# Mutating an antibody Fv against a winged helix-turn-helix protein

The starting design was an antibody Fv set against a winged helix-turn-helix domain-containing protein from Chitinophagaceae. The target sequence may represent just one domain of that protein. All structures and binding outcomes described here were computed, and none was measured.

Target sequence: MEEIITTYKPLDAVTFRQAAIEILKAAGKQMHYTEITKEAIKEGYWRPQDEEFIKQHMYQAIKADLRKKRYGSVFVEVAPGTYEINRLVVKE

Starting design: VH: DVQLQESGPGLVKPSQSLSLTCTVTGYSKKSKGRKNWIRQFPGNKLEWMGYINFLGNTFYNPSLKSRISITRDTSKNQFFLQLNSVTTEDTATYYCAITREDEGYWGQGTLVTVSA VL: DIVLTQSPTIMSVSPGEKVTLTCSASSSVSSNSLYWYQQKPGSSPKVWIYSTSKLASGVPARFSGSGSGTSYSLTISSMEAEDAASYFCLQDYSSAITFGGGTKLELK

The predicted pose of the binder on its target:
Amino acid sequence: MEEIITTYKPLDAVTFRQAAIEILKAAGKQMHYTEITKEAIKEGYWRPQDEEFIKQHMYQAIKADLRKKRYGSVFVEVAPGTYEINRLVVKE
Amino acid sequence: DVQLQESGPGLVKPSQSLSLTCTVTGYSKKSKGRKNWIRQFPGNKLEWMGYINFLGNTFYNPSLKSRISITRDTSKNQFFLQLNSVTTEDTATYYCAITREDEGYWGQGTLVTVSA
Amino acid sequence: DIVLTQSPTIMSVSPGEKVTLTCSASSSVSSNSLYWYQQKPGSSPKVWIYSTSKLASGVPARFSGSGSGTSYSLTISSMEAEDAASYFCLQDYSSAITFGGGTKLELK
């Protein structure tokens, strides 16, 4: 799992966070983090074989952003595990 | 109407670099999909070379990893292939493609011959 | 890398007959990541079947796909002249995307 992430050489934590931002912006609606992960894979951000690992890291990255930035986070949790873009922070 | 067009030299000498450009027109799904390079050898075998995604991350065929570079210029709606240290075994028709699951937009392909 | 084996290299089939093309993987592939491409001479490849069994837009209903793990197939229920083409399987699961060697399907 670590080797695969290193092989892709994504941007560190920003890559998970940035992927979530782009997926949610494109969707224009709330999404469960597992759905965000599947869309990210379809966009080629990660390889399908890594889905379970990416899923876990996607969730942690979004929760970390919410914990650290609170109302200034780019995300809003609308239900457990379900997020949307914070329209007060992220402009179209 | 989405169109992709490969461009670049059709003849490259061994040990030099192969450089190709893919120019995309009519693509209305902003920033979606991955931008791929694929080649087809004499005898019709296909090889996926690599892609660059919307965030700019690259994924390469491990067999090419030391020689390949894929880059993009989003302002010109273009993406590029560079393959270093070519040999006659790199002679192939090169395709660019934008793909996402069942969606695929391919160029017509351009033949690149590697010969002394 | 996951090696995809397609055999035979050439298959000749009479009009109206059932066709089954096979693709064998060297290790397991998620069904969601197994594709079939069709290519006619002078043209670039086209996605024909995705996620093992889902037909791409415009693909005739006589085509179907099935399989799981390491064994996959494309079936044409009744061969038509327009189906003569080369068919490649592709796995988009592992770190390297790989194609099978292809089967050229000819009308007898």

Residues are numbered sequentially along each chain, not by an antibody numbering scheme.

The Fv sat over the end of a target helix carrying E39, K42 and E43, and over the loop that follows, from G44 to Q49. At the helix, VH R100 of CDR-H3 formed salt bridges with target E39 and E43, while VH E101 paired with target K42. VH G33 of CDR-H1 hydrogen-bonded to target E43 through its backbone.

CDR-H2 covered the start of the loop. VH Y51 and N53 hydrogen-bonded to the backbone of target G44, and VH F54, L55 and F59 gathered around target Y45. CDR-L3 met the rest: VL D92, S94 and I97 engaged target R47, and VL Y93 lay against target P48 and Q49.

Each candidate was made from the best design so far, called the reference, and compared with it. The starting design was the first reference.

## Candidate 1: VL Y93A

With VL Y93A, in CDR-L3, computed binding went down sharply. The tyrosine had rested against target P48 and Q49 and shared a backbone-to-backbone hydrogen bond with Q49. Alanine only grazed Q49.

Across the interface, VH G33 lost its hydrogen bond to target E43 and VH R100 stopped leaning on target K42, although VH R34 and N53 found new contacts in the target loop. Aromatic rings fit well against proline, and this one may also have steadied the backbone pairing. The mutation was dropped.

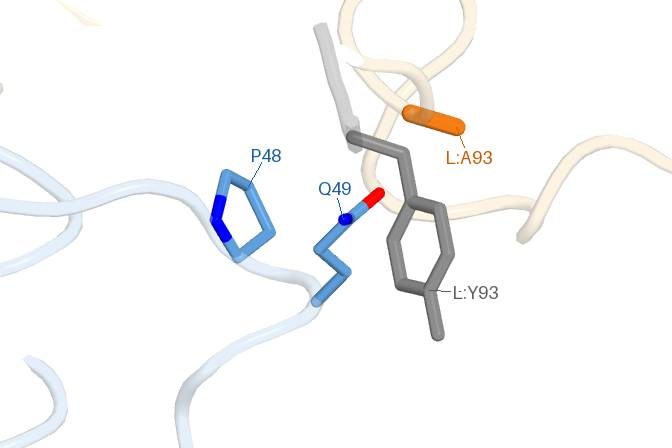
VL Y93A beside target P48 and Q49, with the old side chain in gray, the new one in orange and target residues in blue. Here and below, any dashes link polar atoms that lie close in one sampled model; the text follows the consensus of the predictions, so the two can differ.

## Candidate 2: VH R100Q

VH R100Q, in CDR-H3, was predicted to weaken binding greatly. The arginine had bridged target E39 and E43 while lying along target K42, despite their like charges. The glutamine variant could not be placed reliably on the target, so its contacts were unknown. Glutamine can hydrogen-bond but is shorter and neutral, which suggested that the acidic pair needed arginine's charge or reach. The reference kept R100.

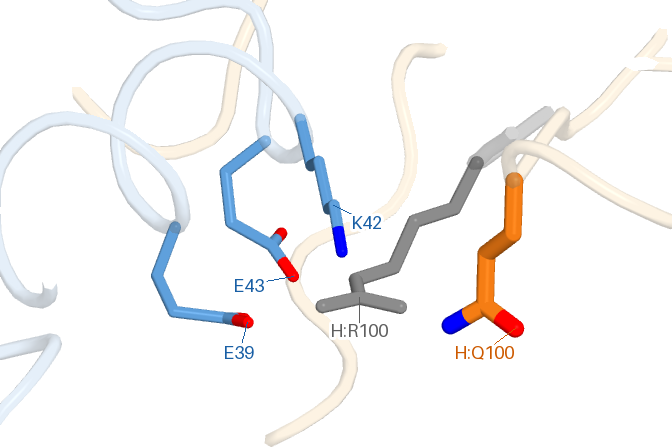
VH R100Q laid onto the earlier design's pose, with target E39, K42 and E43.

## Candidate 3: VH S31R and VL S94Q

The combination of VH S31R in CDR-H1 and VL S94Q in CDR-L3 scored below the reference. VH S31 had only brushed target E43, and arginine found no lasting contact there, despite its complementary charge. VL Q94 kept the serine's backbone hydrogen bond to target R47, a bond that needs no particular side chain. These contacts did not explain the decline, and neither mutation was kept.

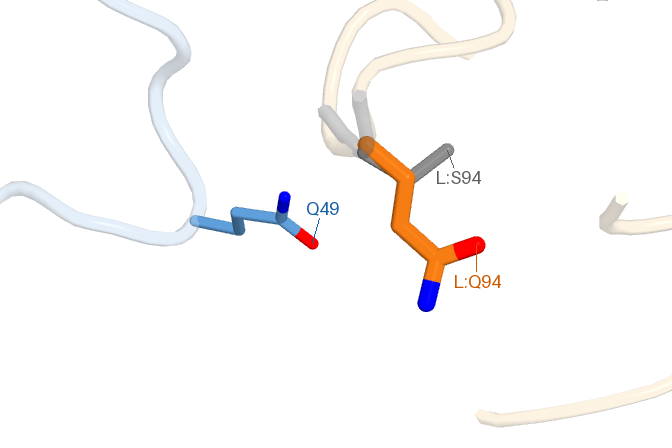
VL S94Q shown with target Q49.

## Candidate 4: VH R34W and VL Y93L

The modelled interface deteriorated badly when VH R34W in CDR-H1 was paired with VL Y93L. VH R34 had sat close to target R47, so tryptophan removed a possible repulsion, but it also introduced a bulky, rigid ring. Leucine took away the aromatic face beside target P48 and Q49. No dependable binding arrangement emerged, and either mutation could have been responsible. Both were discarded.

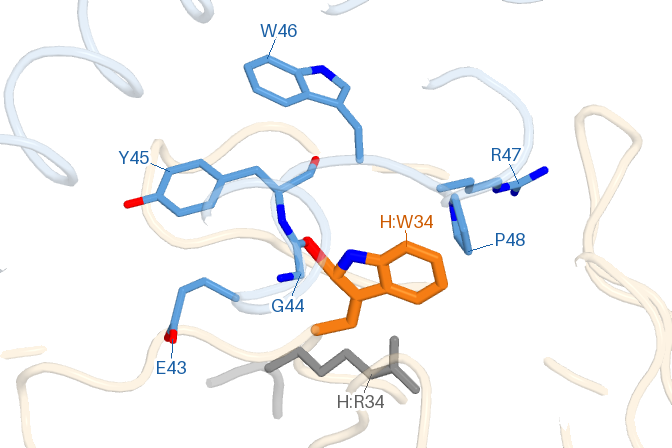
VH R34W with the target stretch from E43 to P48.

## Candidate 5: VL S33Q and VL Y93I

Predicted binding was greatly reduced by VL S33Q in CDR-L1 together with VL Y93I. Glutamine settled against target P48, which the serine had scarcely reached. Isoleucine still touched target P48 and Q49, but the backbone hydrogen bond to Q49 disappeared.

As with alanine, VH R34 and N53 picked up contacts with target G44 and Y45, respectively. Hydrophobic contact at VL 93 was perhaps not enough without the backbone pairing, although the glutamine's share was unknown. The reference stood.

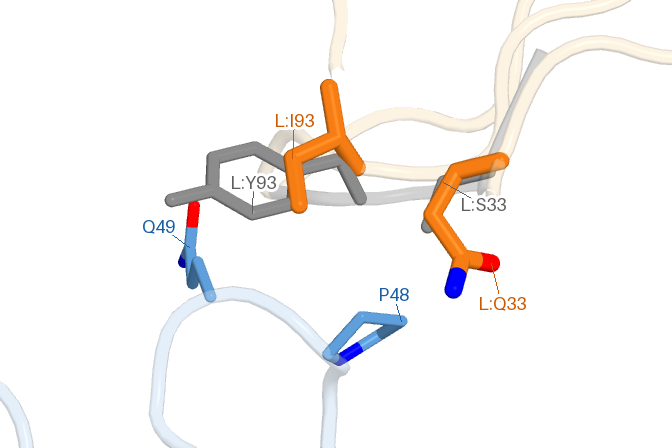
VL Y93I and VL S33Q next to target P48 and Q49.

## Candidate 6: VH S31G and VH F59Y

Computed binding went down with VH S31G and VH F59Y. Glycine gave up the serine's faint touch on target E43. In CDR-H2, VH F59 had nestled against target Y8, Y45 and R47. Tyrosine stayed against R47 and hydrogen-bonded to the backbone of Y45, but no longer packed with either target tyrosine.

The new hydrogen bond may have been a poor trade for aromatic packing, though a more flexible CDR-H1 could also have contributed. Neither mutation went forward.

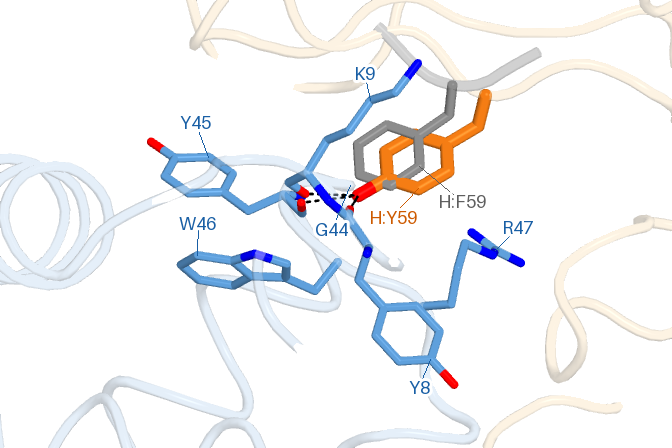
VH F59Y among target Y8, K9, G44, Y45, W46 and R47.

## Candidate 7: VH F59N

On its own, VH F59N scored far below the reference. A small polar amide replaced the ring that had lain against target Y8, Y45 and R47, and the position of the Fv became uncertain. Along with the tyrosine variant, this suggested that the site preferred a nonpolar ring to a hydrogen-bonding group. Phenylalanine was retained.

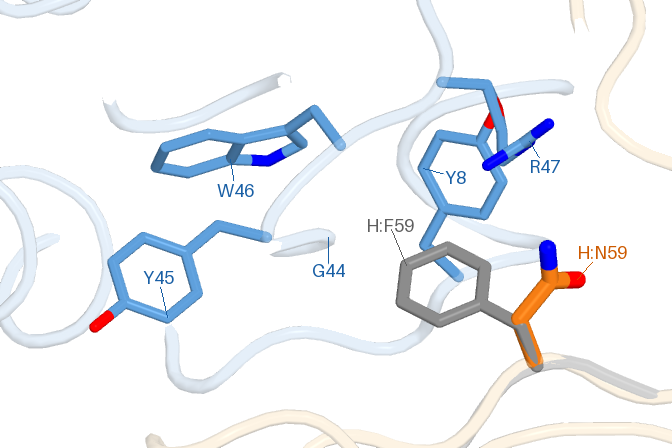
VH F59N laid onto the earlier design's pose, near target Y8, Y45 and R47.

## Candidate 8: VH G33K and VL D92Y

Together, VH G33K and VL D92Y were predicted to weaken binding severely. Lysine added a long side chain where the glycine backbone had bonded to target E43. Tyrosine removed the negative charge of VL D92, which had held target R47 through a salt bridge and a backbone hydrogen bond. The modelled complex was too uncertain to read, so crowding and the lost charge pair both remained plausible causes. The pair was set aside.

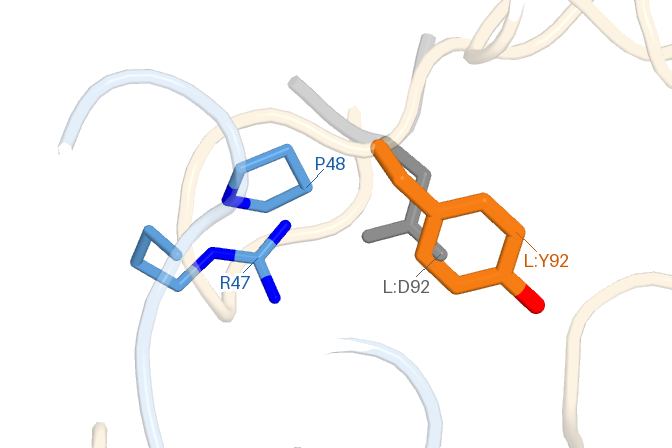
VL D92Y laid onto the earlier design's pose, with target R47 and P48.

## Candidate 9: VH G33N and VL S33T

VH G33N with VL S33T lowered computed binding by a wide margin. The backbone hydrogen bond from VH 33 to target E43 gave way to a glancing contact. Meanwhile, threonine made closer contact with target P48 than serine had, and VL S95 gained a backbone hydrogen bond to target Q49.

Both substitutions at VH G33 had fared poorly, hinting that the site needed glycine's small size or backbone freedom, but neither was tested alone. The reference was unchanged.

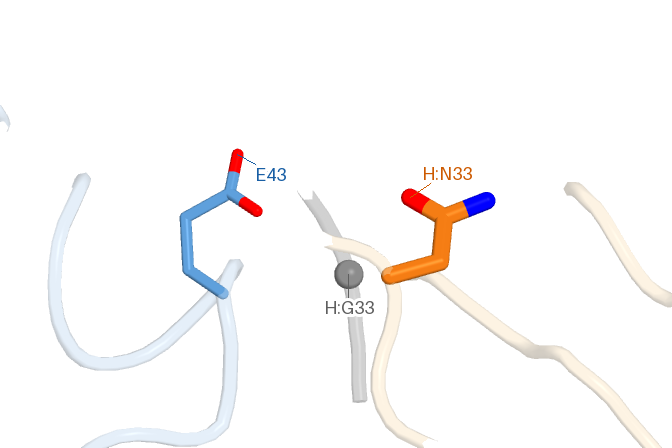
VH G33N beside target E43.

## Candidate 10: VH T58L and VL Y93H

The candidate carrying VH T58L in CDR-H2 and VL Y93H scored far below the reference. VH T58 had made no consistent contact with the target, whereas VL Y93 had engaged target P48 and Q49. The variant yielded no trustworthy placement. Histidine's smaller, more polar ring may have been an inadequate substitute, but an indirect effect of the leucine could not be excluded. Both mutations were dropped.

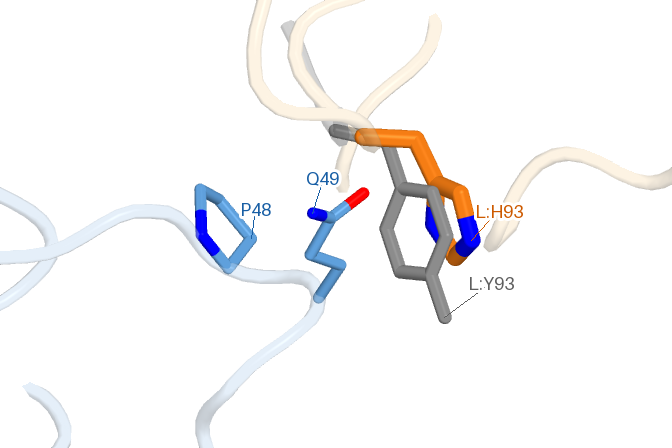
VL Y93H laid onto the earlier design's pose, with target P48 and Q49.

## Candidate 11: VH F54I and VL Y93K

When VH F54I in CDR-H2 accompanied VL Y93K, predicted binding was heavily reduced. The mutations removed the phenylalanine ring from beside target E22 and Y45, and the tyrosine ring from beside target P48 and Q49. The Fv's position was again unresolved. Because every earlier replacement of VL Y93 had also fared badly, this result said little about VH 54. Neither mutation was adopted.

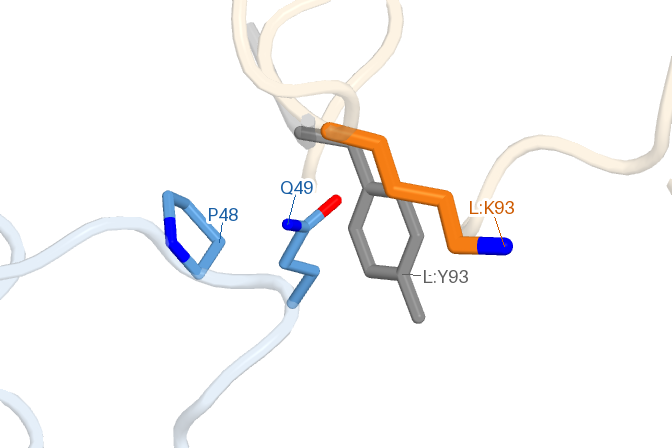
VL Y93K laid onto the earlier design's pose, facing target P48 and Q49.

## Candidate 12: VH R100T

VH R100T made the modelled interface deteriorate steeply. Short, neutral threonine could not form the arginine's salt bridges with target E39 and E43, and no reliable complex was obtained. Two different polar replacements had now given the same result in isolation, strengthening the inference that this site needed a long, positive side chain. Arginine stayed.

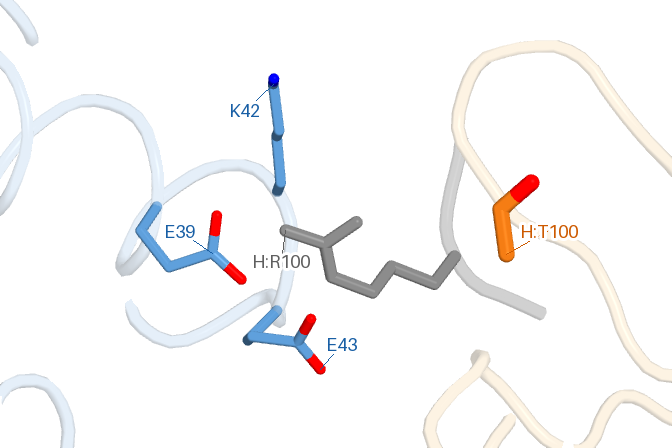
VH R100T with target E39, K42 and E43.

## Candidate 13: VH N57Q

Computed binding fell a long way with VH N57Q, in CDR-H2. Asparagine had only skimmed target T15. The longer glutamine lay against target K9 and hydrogen-bonded to the backbone of target P10, and VH R34, N53 and F59 also gained contacts.

However, VH Y51 lost its packing against target G44 and its hydrogen bonds to target G44 and R47. Reaching toward the target's N-terminal segment may have pulled CDR-H2 out of position, trading central interactions for peripheral ones. The mutation was not kept.

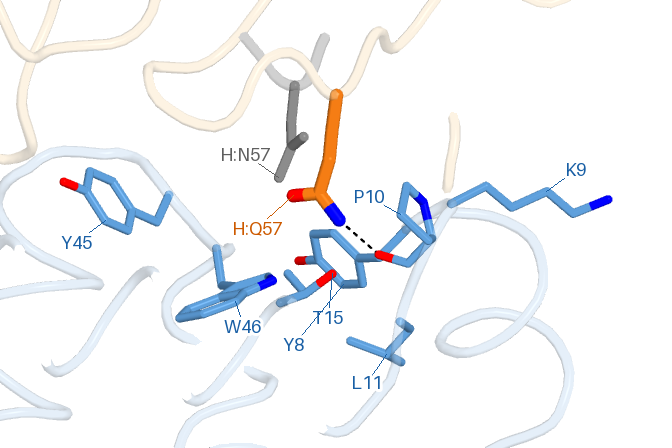
VH N57Q near target Y8, K9, P10, L11 and T15.

## Candidate 14: VH F54K

With VH F54K, computed binding went up. Phenylalanine had touched target E22 and Y45, while lysine kept only the contact with Y45. Elsewhere, VH K32 of CDR-H1 gained a salt bridge with target E39.

Lysine's hydrocarbon stem can lie along an aromatic ring, and its charge may have suited the acidic surroundings, although it formed no salt bridge itself. The benefit may therefore have been partly indirect. This candidate became the reference.

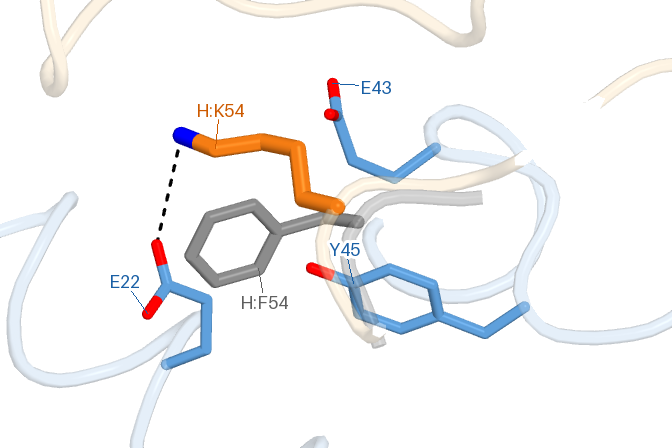
VH F54K with target E22, E43 and Y45.

## Candidate 15: VH N57G and VL S33Y

Added to the F54K reference, VH N57G and VL S33Y were predicted to strengthen binding. VH N57 had rested against target K9 in that reference, and glycine gave up the contact. Tyrosine lay against target P48, which serine had hardly reached. The Fv shifted, bringing VH R34 against target E43 and G44, while VH E101 lost its packing with target K42 but kept the salt bridge.

Glycine may have let CDR-H2 settle, consistent with the poor result for the longer glutamine. Tyrosine may have offered the proline a favorable ring face. Contact alone was not sufficient, since glutamine and threonine at VL 33 had also reached target P48 in lower-scoring pairs. Neither mutation could be credited separately, and both were carried forward.

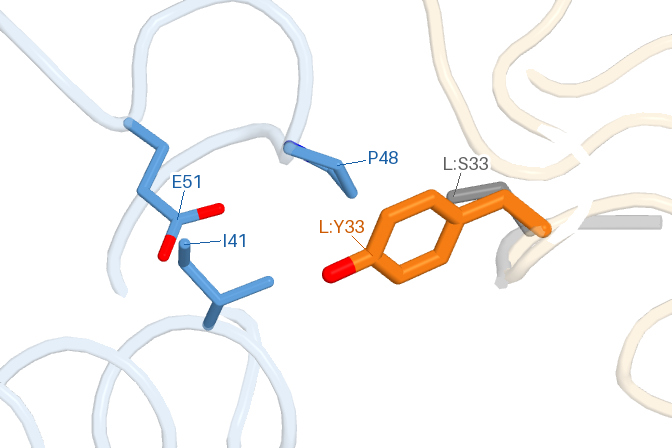
VL S33Y with target I41, P48 and E51.

## The final design

The best design was candidate 15, carrying VH F54K, VH N57G and VL S33Y. Its predicted binding was much improved over the start, and its interface was modelled with confidence.

Final design: VH: DVQLQESGPGLVKPSQSLSLTCTVTGYSKKSKGRKNWIRQFPGNKLEWMGYINKLGGTFYNPSLKSRISITRDTSKNQFFLQLNSVTTEDTATYYCAITREDEGYWGQGTLVTVSA VL: DIVLTQSPTIMSVSPGEKVTLTCSASSSVSSNYLYWYQQKPGSSPKVWIYSTSKLASGVPARFSGSGSGTSYSLTISSMEAEDAASYFCLQDYSSAITFGGGTKLELK

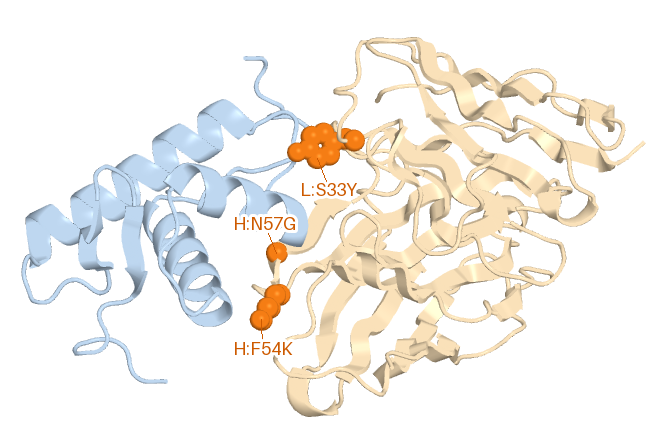
The whole final complex, with the target in pale blue, the binder in pale orange and the side chains that differ from the start as orange spheres.

## What this target wants from a binder

At the target helix, the predictions favor complementary charges: arginine at VH 100 for target E39 and E43, supported in the final model by VH K32 facing E39 and VH E101 facing target K42. Along the target loop, they favor phenylalanine at VH 59 against Y8, Y45 and R47, and tyrosine at VL 93 against P48 and Q49. VH Y51 and N53, which bonded to the backbone of target G44, were never varied. Glycine at VH 33 and aspartate at VL 92 also look worth keeping, though they were changed only in pairs.

Around this core, the predictions favor lysine at VH 54, and glycine at VH 57 combined with tyrosine at VL 33. They argue against neutralizing VH R100, making VH F59 polar, replacing VL Y93, or gaining outer contacts at the expense of hydrogen bonds to the target's central loop.